Student: The target is a Sphingomonas VapC family toxin from a type II toxin-antitoxin system: MIRALDTNILLRLLTGDDADQARVARSIIDEDFIVTATVFIETAWVLRSRYGWNRTKLAQGLRMVIDLPHAVSVPDHAAWAIDRLEAGADFADMMHIATAAGATRFATFDQGVAKKAGAAAPLSIETLA

The starting nanobody is: QVQLVESGGGLVQAGGSLRLSCAASGSVSLLFAMGWYRQAPGKERELVAAIEVLIGDTYYADSVKGRFTISRDNAKNTVYLQMNSLKPEDTAVYYCAAGEGNDRPDYWGQGTQVTVSS

The predicted pose of the binder on its target:
Amino acid sequence: MIRALDTNILLRLLTGDDADQARVARSIIDEDFIVTATVFIETAWVLRSRYGWNRTKLAQGLRMVIDLPHAVSVPDHAAWAIDRLEAGADFADMMHIATAAGATRFATFDQGVAKKAGAAAPLSIETLA
Amino acid sequence: QVQLVESGGGLVQAGGSLRLSCAASGSVSLLFAMGWYRQAPGKERELVAAIEVLIGDTYYADSVKGRFTISRDNAKNTVYLQMNSLKPEDTAVYYCAAGEGNDRPDYWGQGTQVTVSS
Repeated sequence: MIRALDTNILLRLLTGDDADQARVARSIIDEDFIVTATVFIETAWVLRSRYGWNRTKLAQGLRMVIDLPHAVSVPDHAAWAIDRLEAGADFADMMHIATAAGATRFATFDQGVAKKAGAAAPLSIETLA
Repeated sequence: QVQLVESGGGLVQAGGSLRLSCAASGSVSLLFAMGWYRQAPGKERELVAAIEVLIGDTYYADSVKGRFTISRDNAKNTVYLQMNSLKPEDTAVYYCAAGEGNDRPDYWGQGTQVTVSS
């Protein structure tokens, strides 16, 4: 059996703000699970905006999740996107680039996206005028 | 249930070093954080240092920053407190503590005496 995890499971695991639910979350990650890109994006936003996590702690927590032994599916290039988040990039933008399988370019009007994505971006960034 | 056993306390000269250990046993998968508290005679118990079990983030009281280092051995479920540049005011009973959440500790060790002589 493989579970897809909801955002709140990751929040309990990472913050410990409800001891009972944190205990359940810890048992859940001992069995195979997946985390989708939308859950990863939401988790990062909630941790930053609602829990006040700084970029360093946020990156540490997200890395811990993708490195869990039973994480059988995590978003493509998530490690790259997390590295960019720690370096100052918007995490949602980086995850959009990371998960654009099948595209040869990522198009944007935002002149800062290519700079924030950096030279190791998994997809060519096209800045439109 | 979690049991915590401290070791490493003792008598040391000012400026010296000591390393405390706390071994956790039982339902250790329940733990969110582990840490050290201390209580000097006539004073309230205070948090000295803490470490989050999964993420590894650490916290220190201002009075020990730069002198004390908390660390954890994942394989042994053991936390350490490396205490350097010890001062007489560090004299206290040191308690290992652990919690299932990010709030107050749920489990306490027996305490180990640290005495720093001038």

How does it sit?

Tutor: All structures and binding effects here are computed predictions, not measurements. With each chain numbered sequentially, the binder's CDR2 sets L54 and I55 against the target's helices, while its E52, D57 and Y59 engage target K57. CDR1 lies near target R23 and R26, and N102 in CDR3 hydrogen-bonds to the backbone of target T15 and G16.

Student: What does I55->F do in the binder?

Tutor: I55 rests against target L14, W53, Q60 and G61. The variant is predicted to bind worse. F55 keeps those contacts and adds target K57, but binder L54 and N102 lose packing against target L13 and G16, respectively. The ring may displace its neighbours.

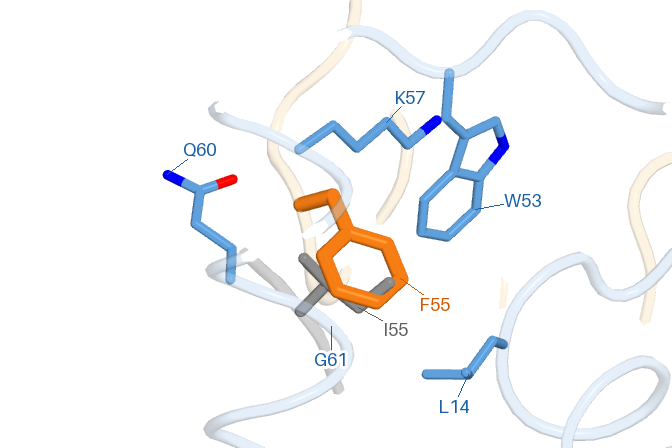
I55->F beside target L14, W53, K57, Q60 and G61, with the old side chain gray, the new orange and target residues blue. Throughout, dashed lines are the polar contacts of just the one model drawn; some don't hold up in repeat predictions, and the text doesn't count them.

Student: And L54->A?

Tutor: L54 touches target L13, R26 and M64. Computed binding goes down sharply, with no reliable pose. Alanine is probably too short to fill that space.

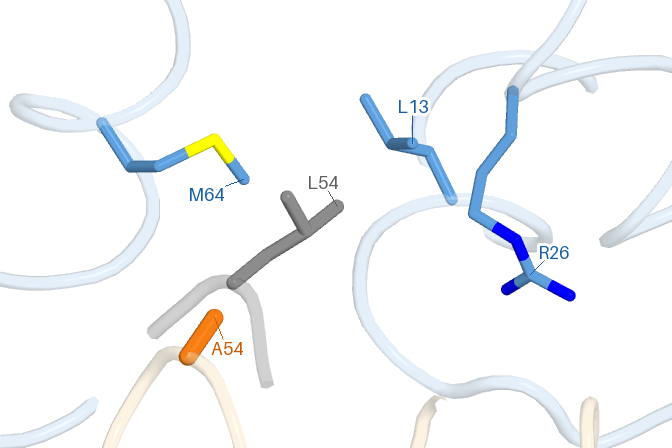
L54->A with target L13, R26 and M64.

Student: What about E52->G?

Tutor: E52 forms a salt bridge with target K57. This variant is predicted to bind far worse and cannot be placed confidently. Losing the charge pair likely matters, and glycine may also loosen the loop.

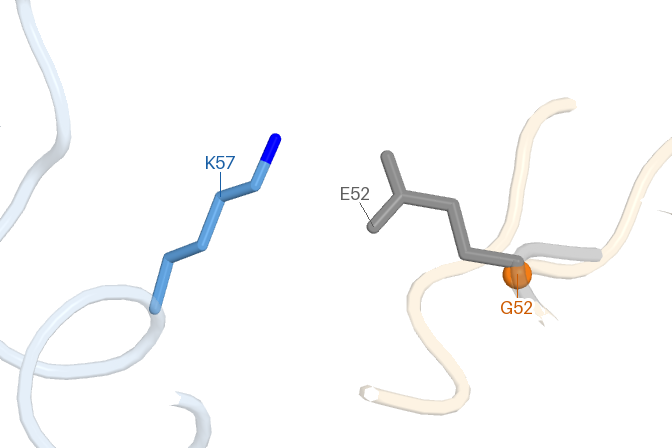
E52->G beside target K57.

Student: How does L54->R fare?

Tutor: It replaces the leucine against target L13, R26 and M64. Computed binding goes far down, leaving the pose uncertain. A long, charged side chain probably suits neither the hydrophobic patch nor target R26.

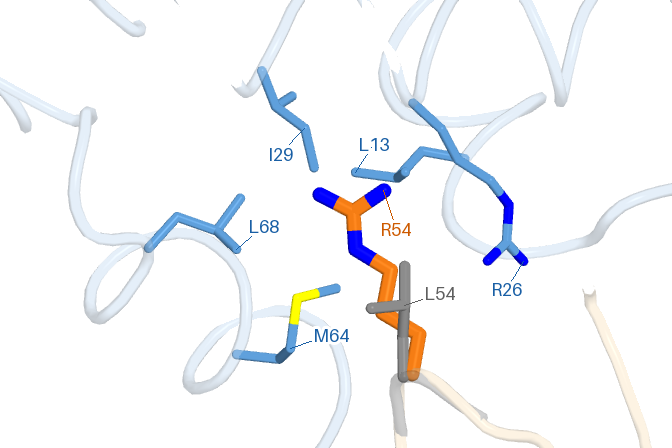
L54->R near target L13, R26, I29 and M64.

Student: And L30->D with F32->L?

Tutor: L30 contacts target R23, and F32 lies against target T15, G16 and R26. The pair is predicted to bind much worse, with no dependable pose. Lost packing is plausible, but neither edit can be singled out.

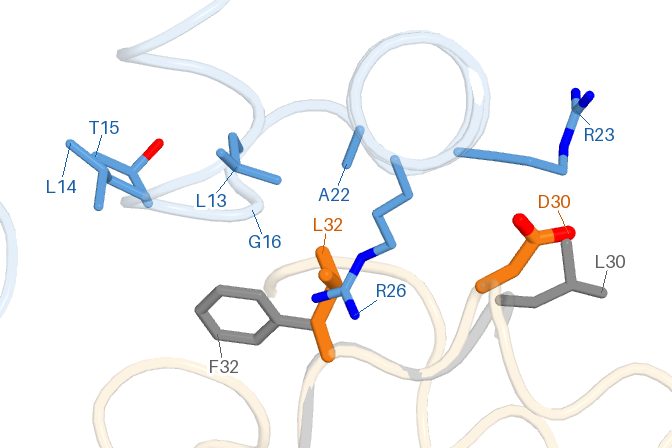
L30->D and F32->L near target T15, G16, R23 and R26.

Student: What happens with D57->Y?

Tutor: Binder D57 touches target K57 and forms a salt bridge with it. Computed binding goes up, and this becomes the working design. Y57 lies against target K57 and Q60 and hydrogen-bonds to target N54, while binder I55 gains a backbone hydrogen bond to target Q60. The broader contact seems to outweigh the lost charge pair.

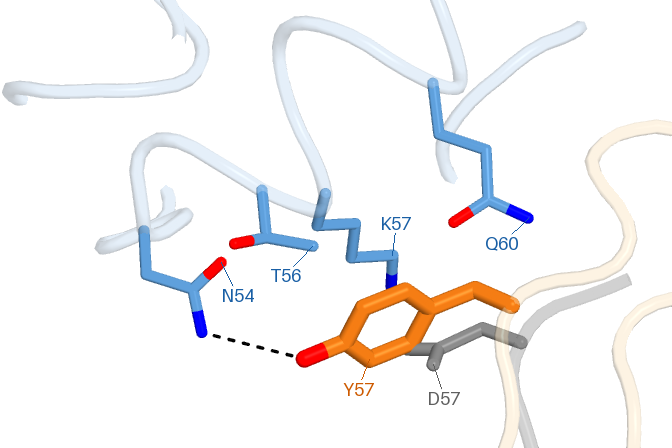
D57->Y with target N54, T56, K57 and Q60.

Student: What about I55->P with Y59->I?

Tutor: Here I55 contacts target W53, G61 and M64, with its backbone bond to Q60, and Y59 hydrogen-bonds to target K57. The variant is predicted to bind far worse, and its placement is unclear. Proline constrains the backbone and isoleucine lacks the hydroxyl, so either could be responsible.

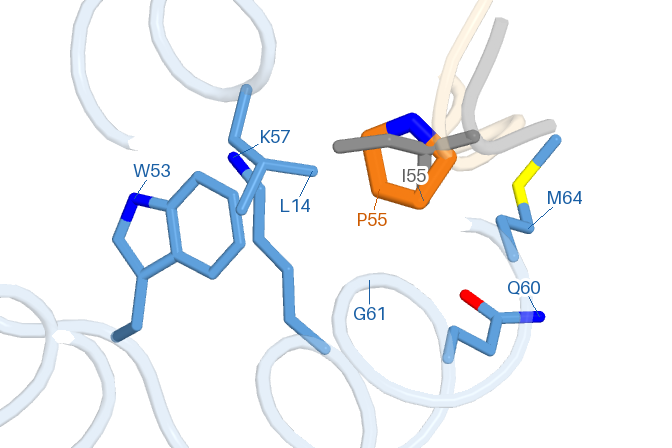
I55->P near target W53, Q60, G61 and M64.

Student: And S29->Y with L31->Y?

Tutor: S29 has a backbone hydrogen bond to target R26, which L31 only grazes. This pair is predicted to bind better, so both edits join the working design. The tyrosines keep those same contacts, and binder L30 stops packing against target R23. The contacts do not explain the gain.

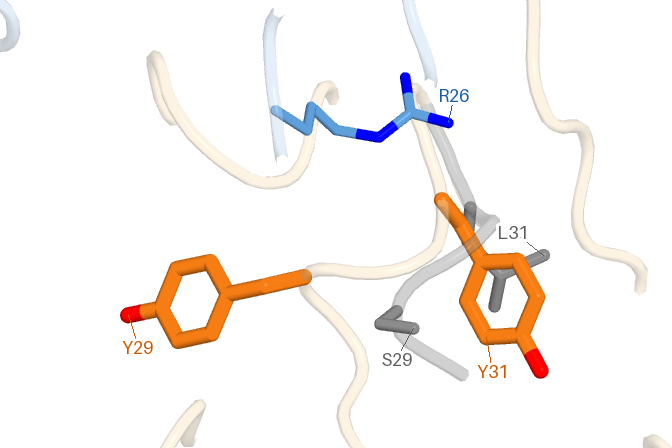
S29->Y and L31->Y beside target R26.

Student: What does Y57->L do?

Tutor: In the working design, Y57 leans on target K57. Computed binding goes down steeply, without a trustworthy pose. Leucine may not match the flat face that tyrosine offers the lysine chain.

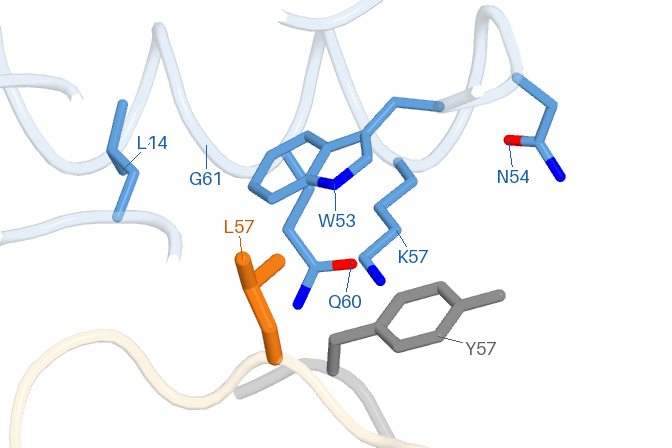
Y57->L near target N54, K57 and Q60.

Student: And I55->P with Y57->W?

Tutor: I55 touches target L14, W53, Q60 and G61, with the backbone bond to Q60, and Y57 meets target K57. The variant is predicted to bind much worse, and no clear pose emerges. Proline is again a suspect, but it never appears alone, and tryptophan's bulk could also interfere.

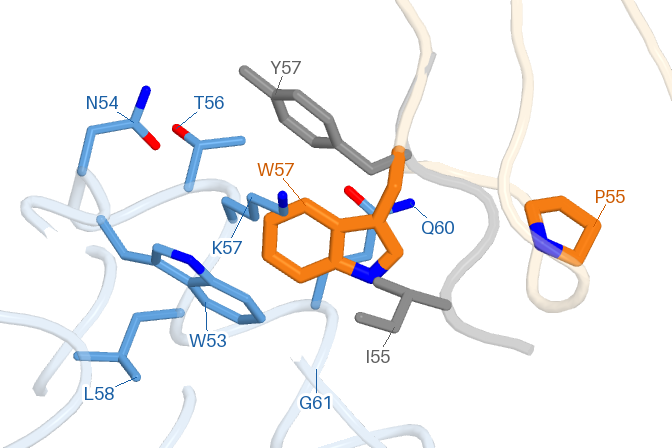
I55->P and Y57->W near target W53, K57, Q60 and G61.

Student: How about G56->S?

Tutor: G56 makes a backbone hydrogen bond to target Q60. Computed binding goes far down, and the pose is unresolved. The turn may need glycine's backbone freedom or lack room for a side chain.

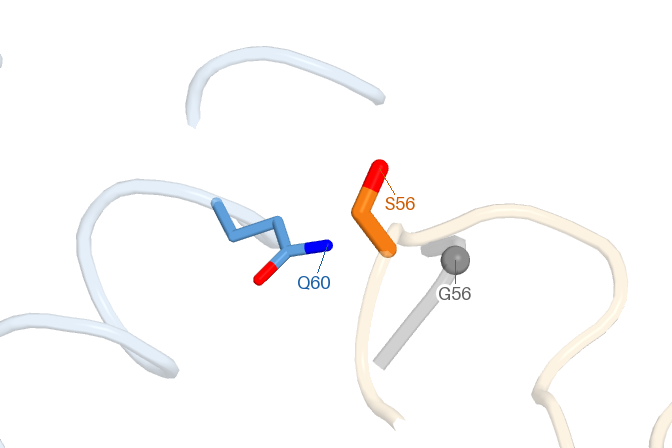
G56->S beside target Q60.

Student: And L54->F?

Tutor: L54 now contacts target L13 and M64. With phenylalanine, the nanobody is predicted to bind far worse and has no reliable placement. Since alanine and arginine also lose, the site seems to need leucine's size and shape as well as hydrophobicity.

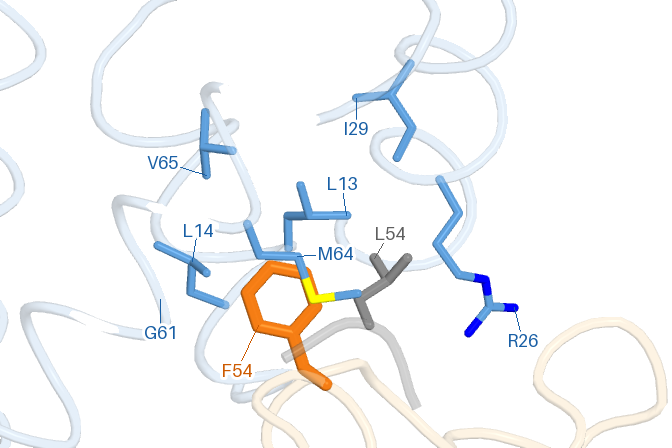
L54->F near target L13, L14, R26 and M64.

Student: What about F32->Y with G101->R?

Tutor: F32 covers target L14, T15 and G16, while G101 just brushes target G16 and A19. Computed binding goes down a long way. Y32 keeps target T15 and G16 but loses L14, and R101 only skims G16. Binder I55 shifts its packing from target L14 and Q60 to K57 and M64. Binder E100 loses its backbone bond to target R26, though binder Y57 gains a hydrogen bond to target N54. Either edit might be nudging the interface out of position.

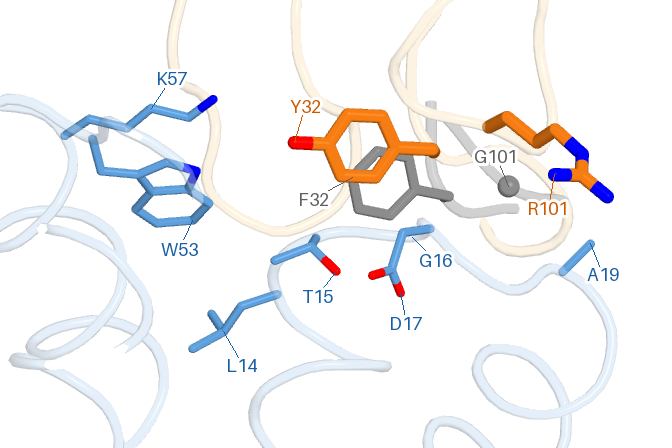
F32->Y and G101->R near target L14, T15, G16 and A19.

Student: And E100->Q?

Tutor: E100 has a salt bridge with target R23 and a backbone hydrogen bond to target R26. The variant is predicted to bind much worse. Q100 hydrogen-bonds to R26, but the salt bridge is gone. Glutamine is about the same size, which points to the charge.

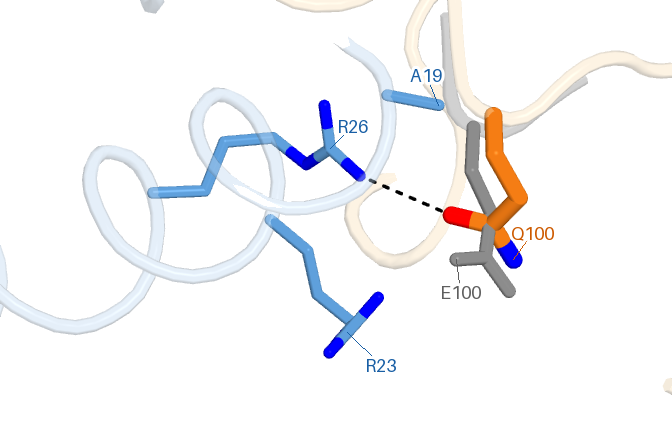
E100->Q with target A19, R23 and R26.

Student: How does I55->D fare?

Tutor: I55 sits among target L14, W53, Q60 and G61. Computed binding goes down heavily, with no convincing pose. Burying a carboxylate beside leucine and tryptophan is probably costly.

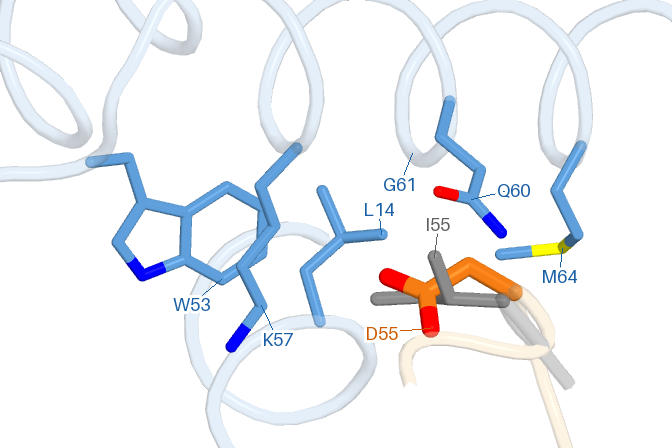
I55->D near target L14, W53, Q60 and G61.

Student: And Y29->F with E100->W?

Tutor: Both old residues make backbone hydrogen bonds to target R26, and E100 pairs with target R23. The variant is predicted to bind far worse, its pose uncertain. The lost charge could suffice, as E100->Q suggests, so the effect of Y29->F stays unknown.

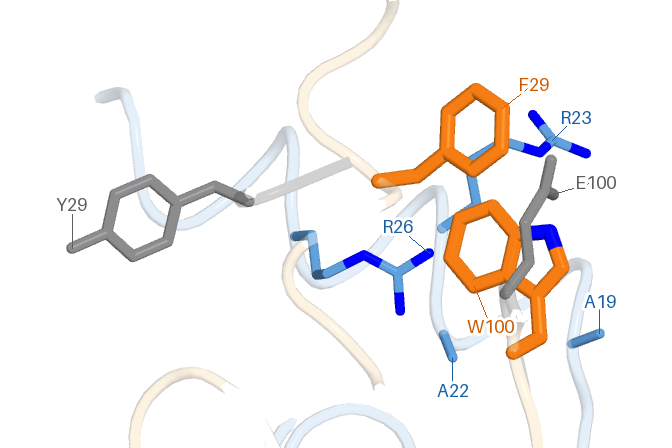
Y29->F and E100->W near target A19, A22, R23 and R26.

Student: What about I55->R?

Tutor: This replaces the isoleucine against target L14, W53, Q60 and G61. Computed binding goes sharply down, again without a dependable placement. Together with phenylalanine and aspartate, this suggests a site that tolerates neither bulk nor charge.

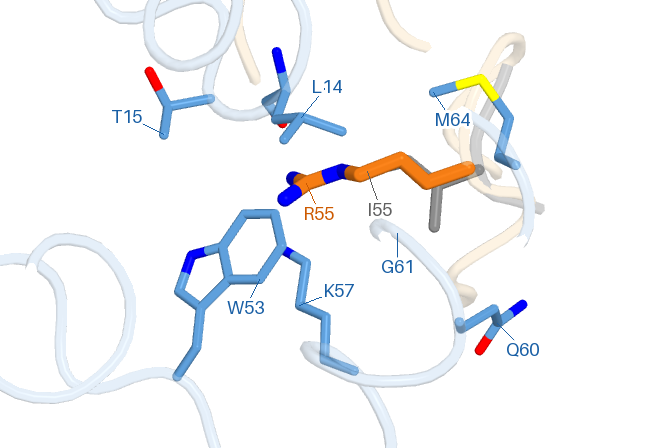
I55->R near target L14, W53, K57 and Q60.

Student: And L30->S?

Tutor: L30 now makes a backbone hydrogen bond to target R26. The variant is predicted to bind better and becomes the working design. S30 keeps that bond, while binder L54 loses contact with target L13. A small polar residue may suit a spot where leucine no longer packs, but the contacts give no clear reason.

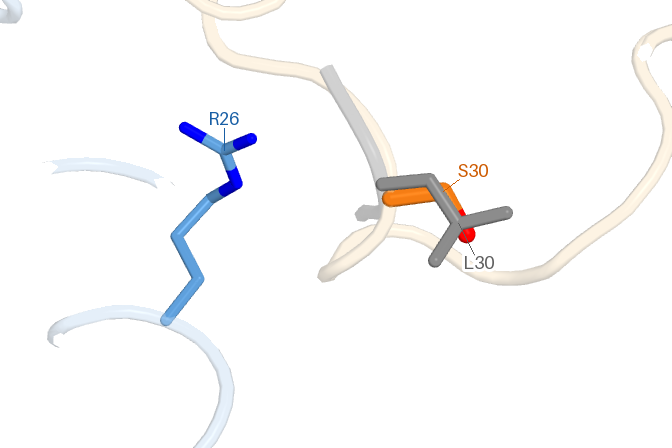
L30->S beside target R26.

Student: Which design is best overall?

Tutor: The one carrying S29->Y, L30->S, L31->Y and D57->Y: QVQLVESGGGLVQAGGSLRLSCAASGSVYSYFAMGWYRQAPGKERELVAAIEVLIGYTYYADSVKGRFTISRDNAKNTVYLQMNSLKPEDTAVYYCAAGEGNDRPDYWGQGTQVTVSS

It is predicted to bind far better than the start, with a confidently modelled interface in which binder Y29 also rests against target I29 and D30.

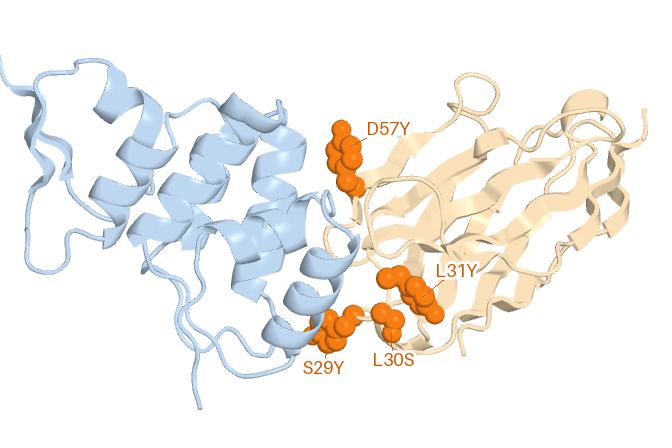
The final complex, with the target pale blue, the binder pale orange and side chains that differ from the start as orange spheres.

Student: What does this target want from a binder?

Tutor: The predictions favor medium-sized aliphatic side chains at binder L54 and I55, against target M64, L14 and W53, followed by glycine at 56. Around target K57, they favor acidic E52 and tyrosine at binder 57, and opposite target R23, acidic E100. Binder F32, Y59 and N102 also carry contacts, though no variant isolates them. Near target R26, CDR1 uses backbone bonds and does best with S30 between tyrosines.

They disfavor shrinking, enlarging or charging binder 54, adding bulk or charge at 55, giving 56 a side chain, putting leucine at 57, or removing the acid at 52 or 100.